# Fitting a nanobody to a carrier domain

The surface this nanobody covers is a patch of helices and loops on a carrier domain-containing protein. A phenylalanine, a leucine and a tryptophan offer hydrophobic footholds, with polar and charged groups around them. All structures and binding effects here come from a computer model, and none is measured.

Target sequence: MHAGPGTPPDRAEVLTMLAAFGQRAAETVPEELGSLELTWLIAEFEQRYGIELDLDDERFGAVRTVDDATALLRAAVLADRAGARP

Starting nanobody: EVQLVESGGGLVQAGGSLRLFCAASGFTLSDYVTAWLRQAPGKRREWVAMINPGGSAKYADSVKDRFTISRDNAKNTVSLQMNSLKPEDTAIYFCAAMNIFAGPGSEQSDHWGQGTQVTVSS

Structure prediction before any mutation:
Amino acid sequence: MHAGPGTPPDRAEVLTMLAAFGQRAAETVPEELGSLELTWLIAEFEQRYGIELDLDDERFGAVRTVDDATALLRAAVLADRAGARP
Amino acid sequence: EVQLVESGGGLVQAGGSLRLFCAASGFTLSDYVTAWLRQAPGKRREWVAMINPGGSAKYADSVKDRFTISRDNAKNTVSLQMNSLKPEDTAIYFCAAMNIFAGPGSEQSDHWGQGTQVTVSS
Repeated sequence: MHAGPGTPPDRAEVLTMLAAFGQRAAETVPEELGSLELTWLIAEFEQRYGIELDLDDERFGAVRTVDDATALLRAAVLADRAGARP
Repeated sequence: EVQLVESGGGLVQAGGSLRLFCAASGFTLSDYVTAWLRQAPGKRREWVAMINPGGSAKYADSVKDRFTISRDNAKNTVSLQMNSLKPEDTAIYFCAAMNIFAGPGSEQSDHWGQGTQVTVSS
């Protein structure tokens, strides 16, 4: 049974990954992300999905919210499943 | 005002041990999530371990059972005990802290140290 690595994360899954950073409830995660939170999220995503993200400083700085992060990670999974570079 | 300073890095042989320290000034670590992250040359920064205000710890799978994070509230420090070191543990190790009690609309403040080099020779 597949456990989500081939399915793009939705916003709720992204919030769950971010909440794990502080072992806090997902509803307490703010919409704006700090750089440490984003670093954690990328690392958690790469471990769970087996996909390596190659973000330069510009792309990293463009991810400011949970919605931004969700879009980025969803695109990475979809590109990976299509055989493109994420 | 706010400062995190890492120490304890160095050169060590594979299979050896090393202990890193992170000292905070200008804020109280026990109110923050404190994390160790690492960055190897040519690679992205990855998280290693974290400890929350309540003292619970979480580890990356690659270091689980080899590394231990702990906090000394009296000294306002966090440490990372690294055992059974491998060449792939070679990296700059960073201490970072985030205040998880900041409410909505509060400015998110991440504090990072300058990093300490750990080199594990084969």

Numbering runs sequentially along each chain, not by an antibody scheme. At the start, binder Val33, Met50 and Met98, from the loops CDR1, CDR2 and CDR3 respectively, gather around target Phe21. Binder Leu37, Ala96 and Trp112 meet target Leu36, binder Trp47 lies against target Trp40, and binder Arg44 forms a salt bridge with target Glu46.

Every change is made in the binder. Each variant is built on and compared with the template, the best design so far.

## Across the binding loops

Do Ala35Val, Ser56Arg and Ala57Val together cost us anything in binding to the target?

Result: No cost is predicted; binding holds, and the template stays. In CDR1, Val35 reaches target Phe21, where alanine has no steady contact. In CDR2, Arg56 leans more fully on target Gln23, and Val57 grazes it. Binder Leu37, however, loses target Thr39. New contacts need not add up to a better interface.

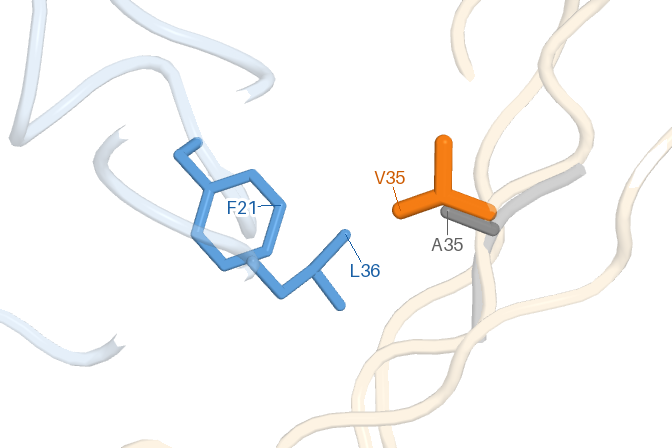
Ala35Val beside target Phe21 and Leu36, with the old side chain gray, the new one orange and target residues blue. Only one of the repeated predictions is pictured each time, with dashes for its possible hydrogen bonds; the description keeps to bonds found in a majority of the models.

What would you expect if Val33Ile, Asn52Phe and Gln108Trp were applied to the binder?

Result: Expect weaker binding, likely. In the template, Val33 touches target Phe21, Asn52 hydrogen-bonds to target Gln23, and Gln108 skims target Pro30 and Glu37. All the replacements are larger, and phenylalanine cannot keep that hydrogen bond. The variant cannot be placed reliably on the target, so the cause remains open.

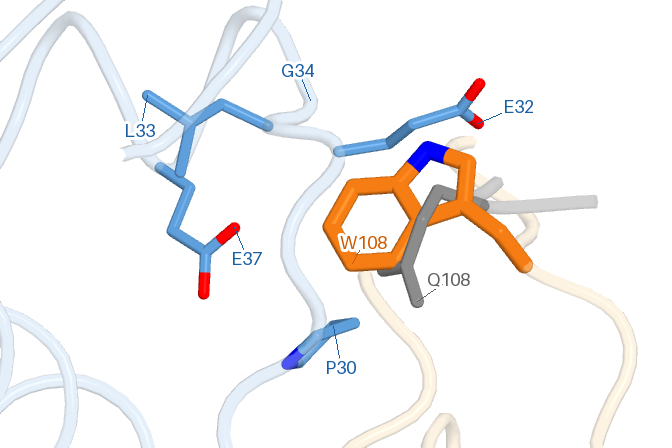
Gln108Trp with target Pro30, Glu32, Gly34 and Glu37.

Can you say what Met98Gln, in CDR3, does to the interaction with the target?

Result: It tightens the predicted interaction, and this variant becomes the template. Methionine rests against target Phe21 and Glu37. Glutamine keeps those contacts, reaches target Gly34 and Leu36, and hydrogen-bonds to the backbone of Leu36 and Glu37 and to the Glu37 side chain. Binder Ala35 also meets target Leu36. The amide probably helps by satisfying exposed backbone groups at the start of a helix.

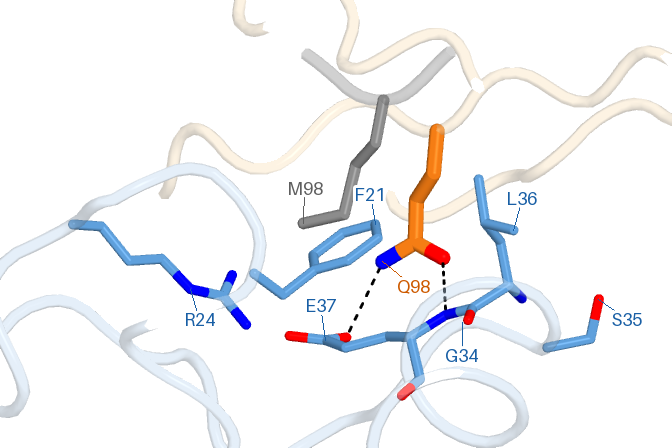
Met98Gln among target Phe21, Gly34, Leu36 and Glu37.

Do Val33Asp, Ile100Val and Gln108Tyr disrupt the binder's association with the target?

Result: Yes, modelled association is severely disrupted. In the template, Val33 and Ile100 both touch target Phe21, Ile100 also meets target Gly22 and Arg24, and Gln108 brushes target Gly34. No trustworthy arrangement emerges for the variant. Burying a charge against an aromatic ring is a plausible penalty, but the aspartate is not tested alone.

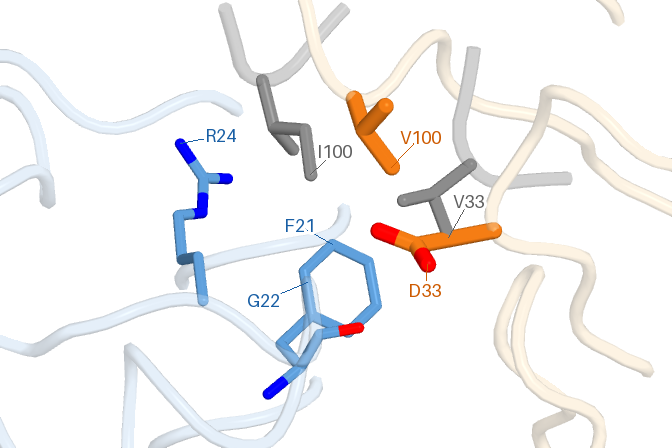
Ile100Val and Val33Asp near target Phe21, Gly22 and Arg24.

If a variant with Asn52His, Lys58Tyr and Ala96Phe were made, would it lose grip on the target?

Result: Yes, its predicted grip would loosen greatly. Rings replace an asparagine bonded to the backbone of target Gly22, a lysine lying along target Trp40, and an alanine against target Leu36. Crowding is a reasonable guess, though the new complex is too uncertain to show where.

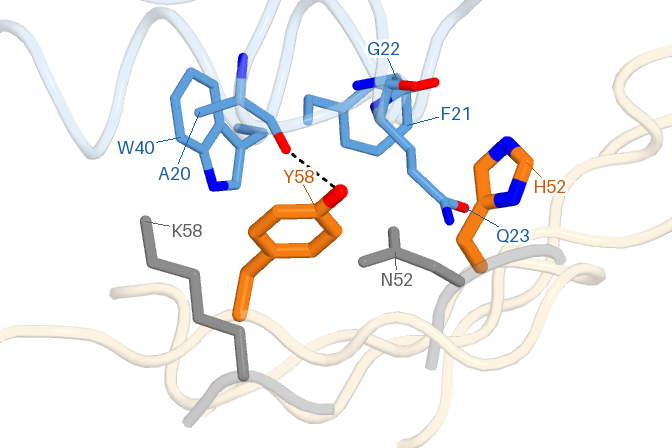
Asn52His and Lys58Tyr with target Gly22, Gln23 and Trp40.

Do Met50Gln, Lys58Ile and Asp110Gln cost us anything in binding?

Result: No cost; computed binding holds, and the template is unchanged. Gln50 keeps target Phe21, but positions 50 and 58 both leave target Trp40, with Ile58 just grazing target Ala20. Gln110 still hydrogen-bonds to the side chain of target Ser35, though no longer to its backbone. These contacts seem dispensable, unless the changes offset one another.

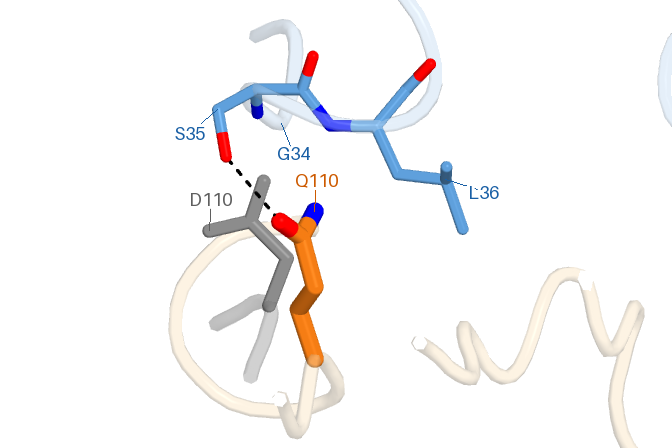
Asp110Gln beside target Gly34, Ser35 and Leu36.

## The target loop from Phe21 to Gln23

What would you expect from Asn52Ser in CDR2?

Result: Expect roughly unchanged binding. Serine stays against target Gly22 but gives up asparagine's hydrogen bond to that backbone and its contact with target Gln23. The bond apparently contributes little on balance, perhaps because water can replace it. The template keeps asparagine.

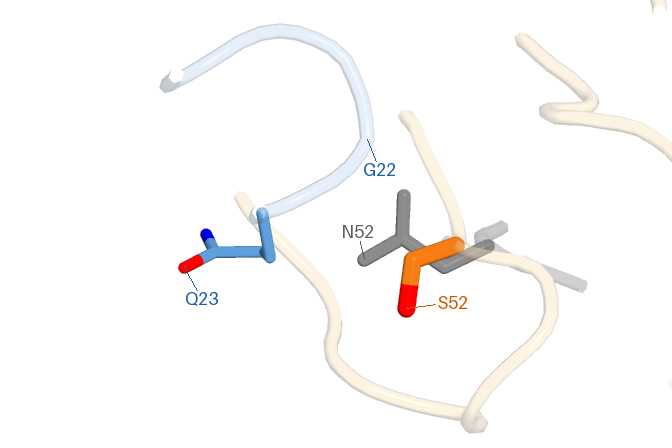
Asn52Ser next to target Gly22 and Gln23.

What does Val33Ile, on its own, do to the interaction?

Result: It loosens the modelled interaction. Isoleucine keeps target Phe21 and adds Gly22, but its neighbours pay: binder Asn52 no longer nestles against Gly22, and binder Gln98 and Ile100 lose Phe21. An extra carbon seems enough to disturb a closely fitted cluster.

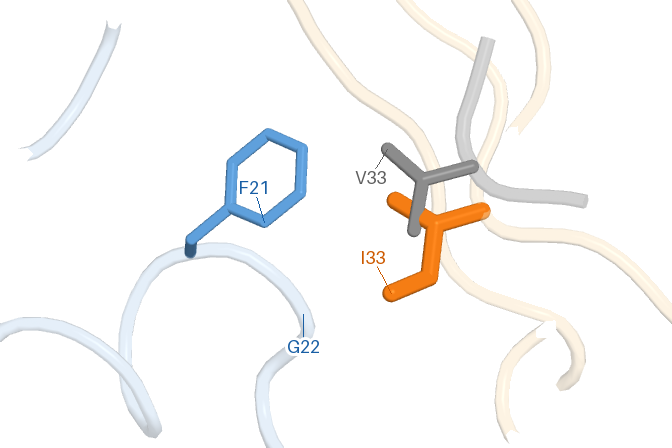
Val33Ile with target Phe21 and Gly22.

Does Val33Gly disrupt association with the target?

Result: Yes, association is predicted to weaken. Glycine makes only glancing contact with target Phe21 and Leu36, and the binder shifts. Binder Arg44 loses its salt bridge to target Glu46 and binder Trp47 leaves target Trp40, while new contacts form, such as binder Met50 with target Thr39. Valine probably supplies the volume that seats the binder.

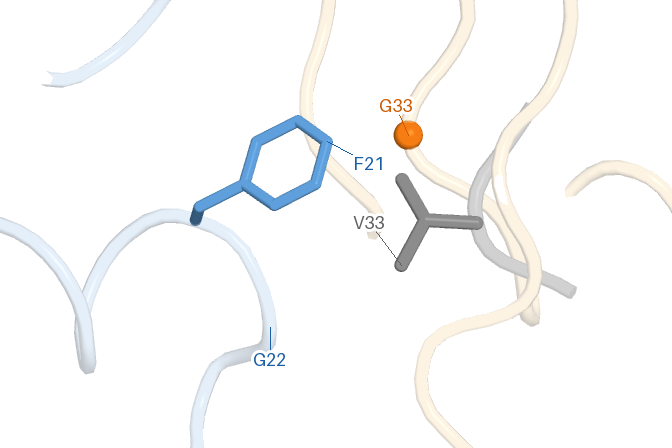
Val33Gly with target Phe21 and Gly22.

## The target helix from Ser35 to Trp40

Would a variant carrying Gln98Met, Gln108Glu and Ser109Tyr in CDR3 lose grip on the target?

Result: Yes, its grip is expected to loosen. Glu108 gains hydrogen bonds to target Ser35, and Tyr109 reaches target Leu36, but Met98 lacks glutamine's bonds to target Leu36 and Glu37. The binder moves, and its Arg44 trades target Glu46 for Asp57. The loss fits the earlier advantage of Gln98, although the other changes may contribute.

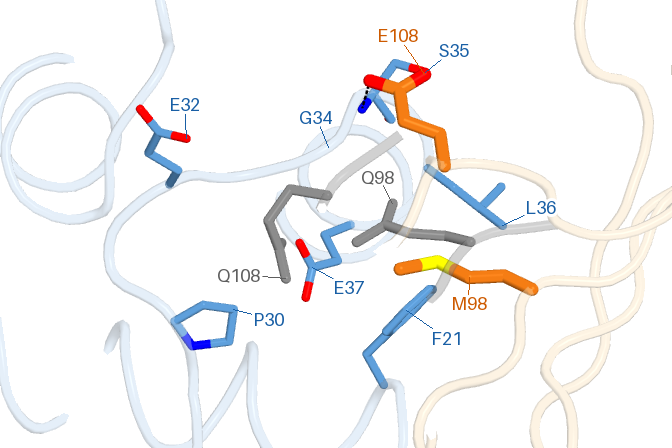
Gln98Met and Gln108Glu near target Phe21, Gly34, Ser35, Leu36 and Glu37.

Does Lys58Thr, in CDR2, cost us anything in binding?

Result: No, it gains predicted binding, and Thr58 joins Gln98 in the template. Lysine lies against target Trp40, whereas threonine scarcely reaches it, so the contacts do not explain the gain. Isoleucine also withdraws from Trp40 in an earlier variant, with no net benefit, but other changes accompany it there.

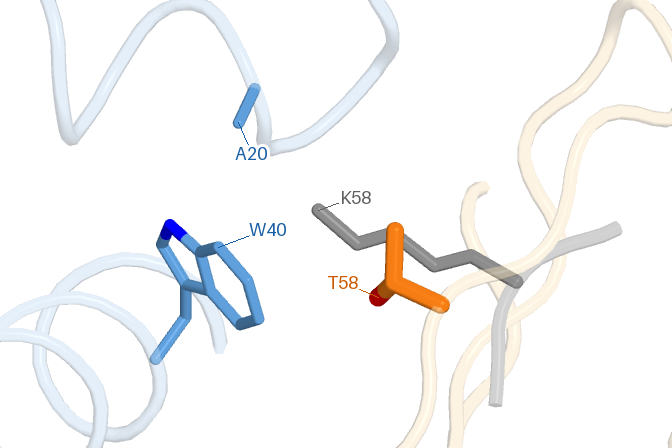
Lys58Thr with target Ala20 and Trp40.

What would you expect if Met50Trp were applied to this template?

Result: Expect about the same binding, so methionine stays. Tryptophan retains target Phe21 and Trp40 and extends to Gly22 and Gln23, while binder Leu37 gains target Thr39. In exchange, binder Asn52 loses target Gln23, and binder Gln98 loses target Phe21 and Gly34. The gains and losses may simply cancel.

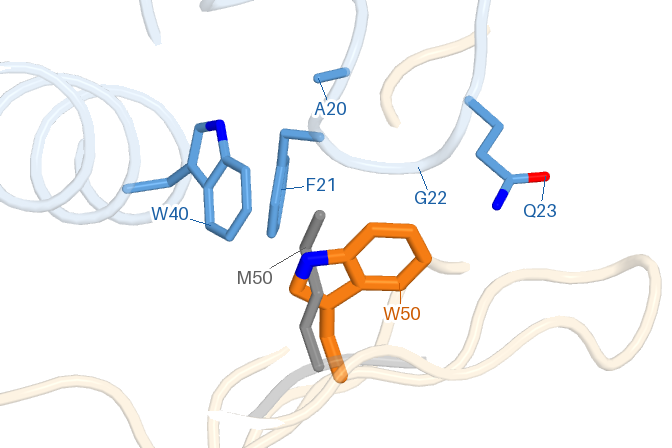
Met50Trp among target Phe21, Gly22, Gln23 and Trp40.

## The middle of CDR3

Can you say what Ala102Leu does to the interaction?

Result: Nothing notable; the computed interaction holds, and the change is not kept. Neither side chain makes lasting contact with the target, although nearby binder Pro104 now meets target Pro30. Extra hydrophobic surface presumably offers little when it has no partner.

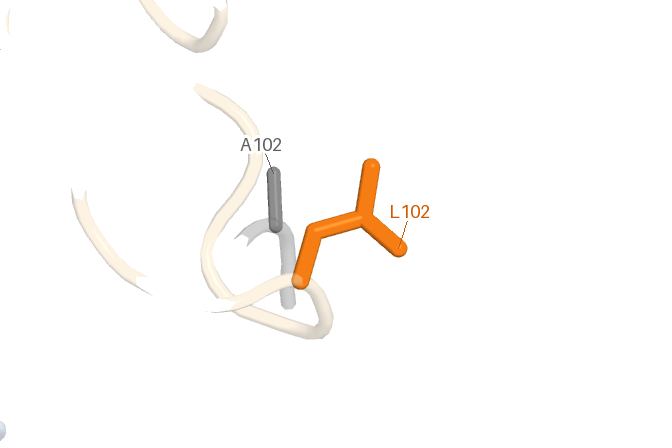
Ala102Leu, with no target residue near enough to be drawn.

## Around target Phe21 and Leu36

Does Val33Phe disrupt the binder's association with the target?

Result: Yes, predicted association suffers badly. The ring touches target Phe21, as valine does, and adds Gly22, while binder Leu37 gains target Leu36. Yet binder Met50 loses target Phe21 and Trp40, and binder Asn52 loses target Gln23. With glycine apparently too small and isoleucine and phenylalanine too large, position 33 seems to select for size.

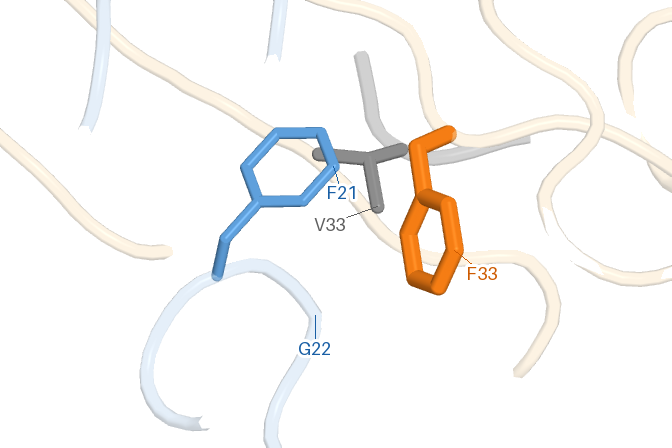
Val33Phe with target Phe21 and Gly22.

If the Ala96Leu variant were made, would it lose grip on the target?

Result: Yes, its modelled grip would loosen sharply. Either residue, at the base of CDR3, touches target Leu36. With leucine, though, binder Trp112 loses Leu36 and binder Arg44 loses a salt bridge to target Glu52, even as binder Leu37 gains target Thr39. The space probably suits only a small side chain, which also fits the variant containing Ala96Phe.

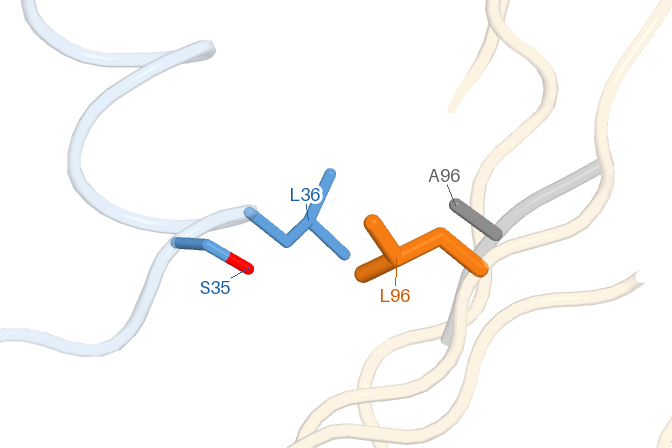
Ala96Leu beside target Ser35 and Leu36.

Do Gly54Asn, Ile100Val and Asp110Glu cost us anything in binding?

Result: No, they gain predicted binding, and all three enter the template. In CDR2, Asn54 makes a contact with target Gln23 that glycine lacks, while binder Ser56 loses its hydrogen bond there. Val100 keeps target Phe21 and Arg24 but releases Gly22. The longer Glu110 still bonds to the side chain of target Ser35, moves its backbone hydrogen bond from Ser35 to Leu36, and settles against both. No change can be credited alone.

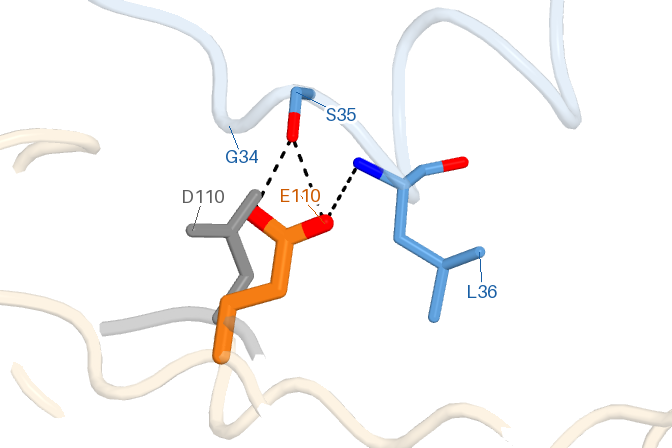
Asp110Glu beside target Gly34, Ser35 and Leu36.

## The whole interface

The best design carries Gly54Asn, Lys58Thr, Met98Gln, Ile100Val and Asp110Glu. It is predicted to bind far better than the starting nanobody, and its interface is modelled with confidence.

Final sequence: EVQLVESGGGLVQAGGSLRLFCAASGFTLSDYVTAWLRQAPGKRREWVAMINPNGSATYADSVKDRFTISRDNAKNTVSLQMNSLKPEDTAIYFCAAQNVFAGPGSEQSEHWGQGTQVTVSS

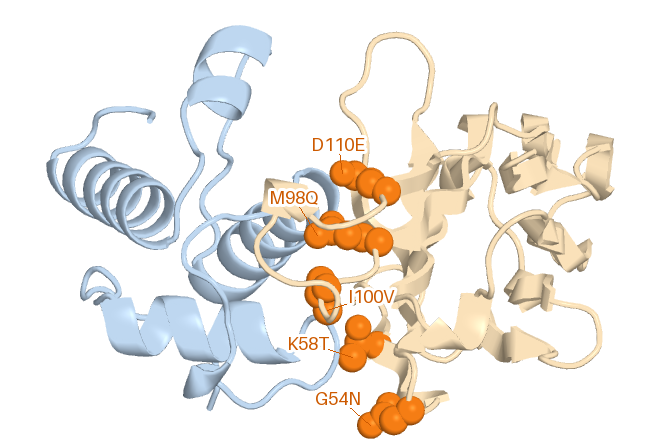
The final complex, with the target pale blue, the binder pale orange and side chains that differ from the start as orange spheres.

So what does this target want from a binder? The predictions favor a snug hydrophobic fit around target Phe21, Leu36 and Trp40, supplied by binder Val33, Trp47, Met50, Ala96, Val100 and Trp112. They also favor polar partners for the start of the target helix at Ser35 to Glu37. Binder Gln98 is the clearest case, while Glu110 is supported only together with Asn54 and Val100. Threonine is preferred to lysine at binder position 58, for reasons that remain unclear.

Around this core, binder Arg44 pairs with target Glu46, binder Asp61 hydrogen-bonds to target Gln47, and binder Gly105 and Ser106 bond to target Glu32, though no variant changes those positions. Binder positions 50, 52 and 102 tolerate some substitution.

The predictions argue against bulk at binder position 96, against growing or shrinking Val33, and probably against placing a charge there. Above all, they disfavor a larger side chain in the core that pushes its neighbours off the target.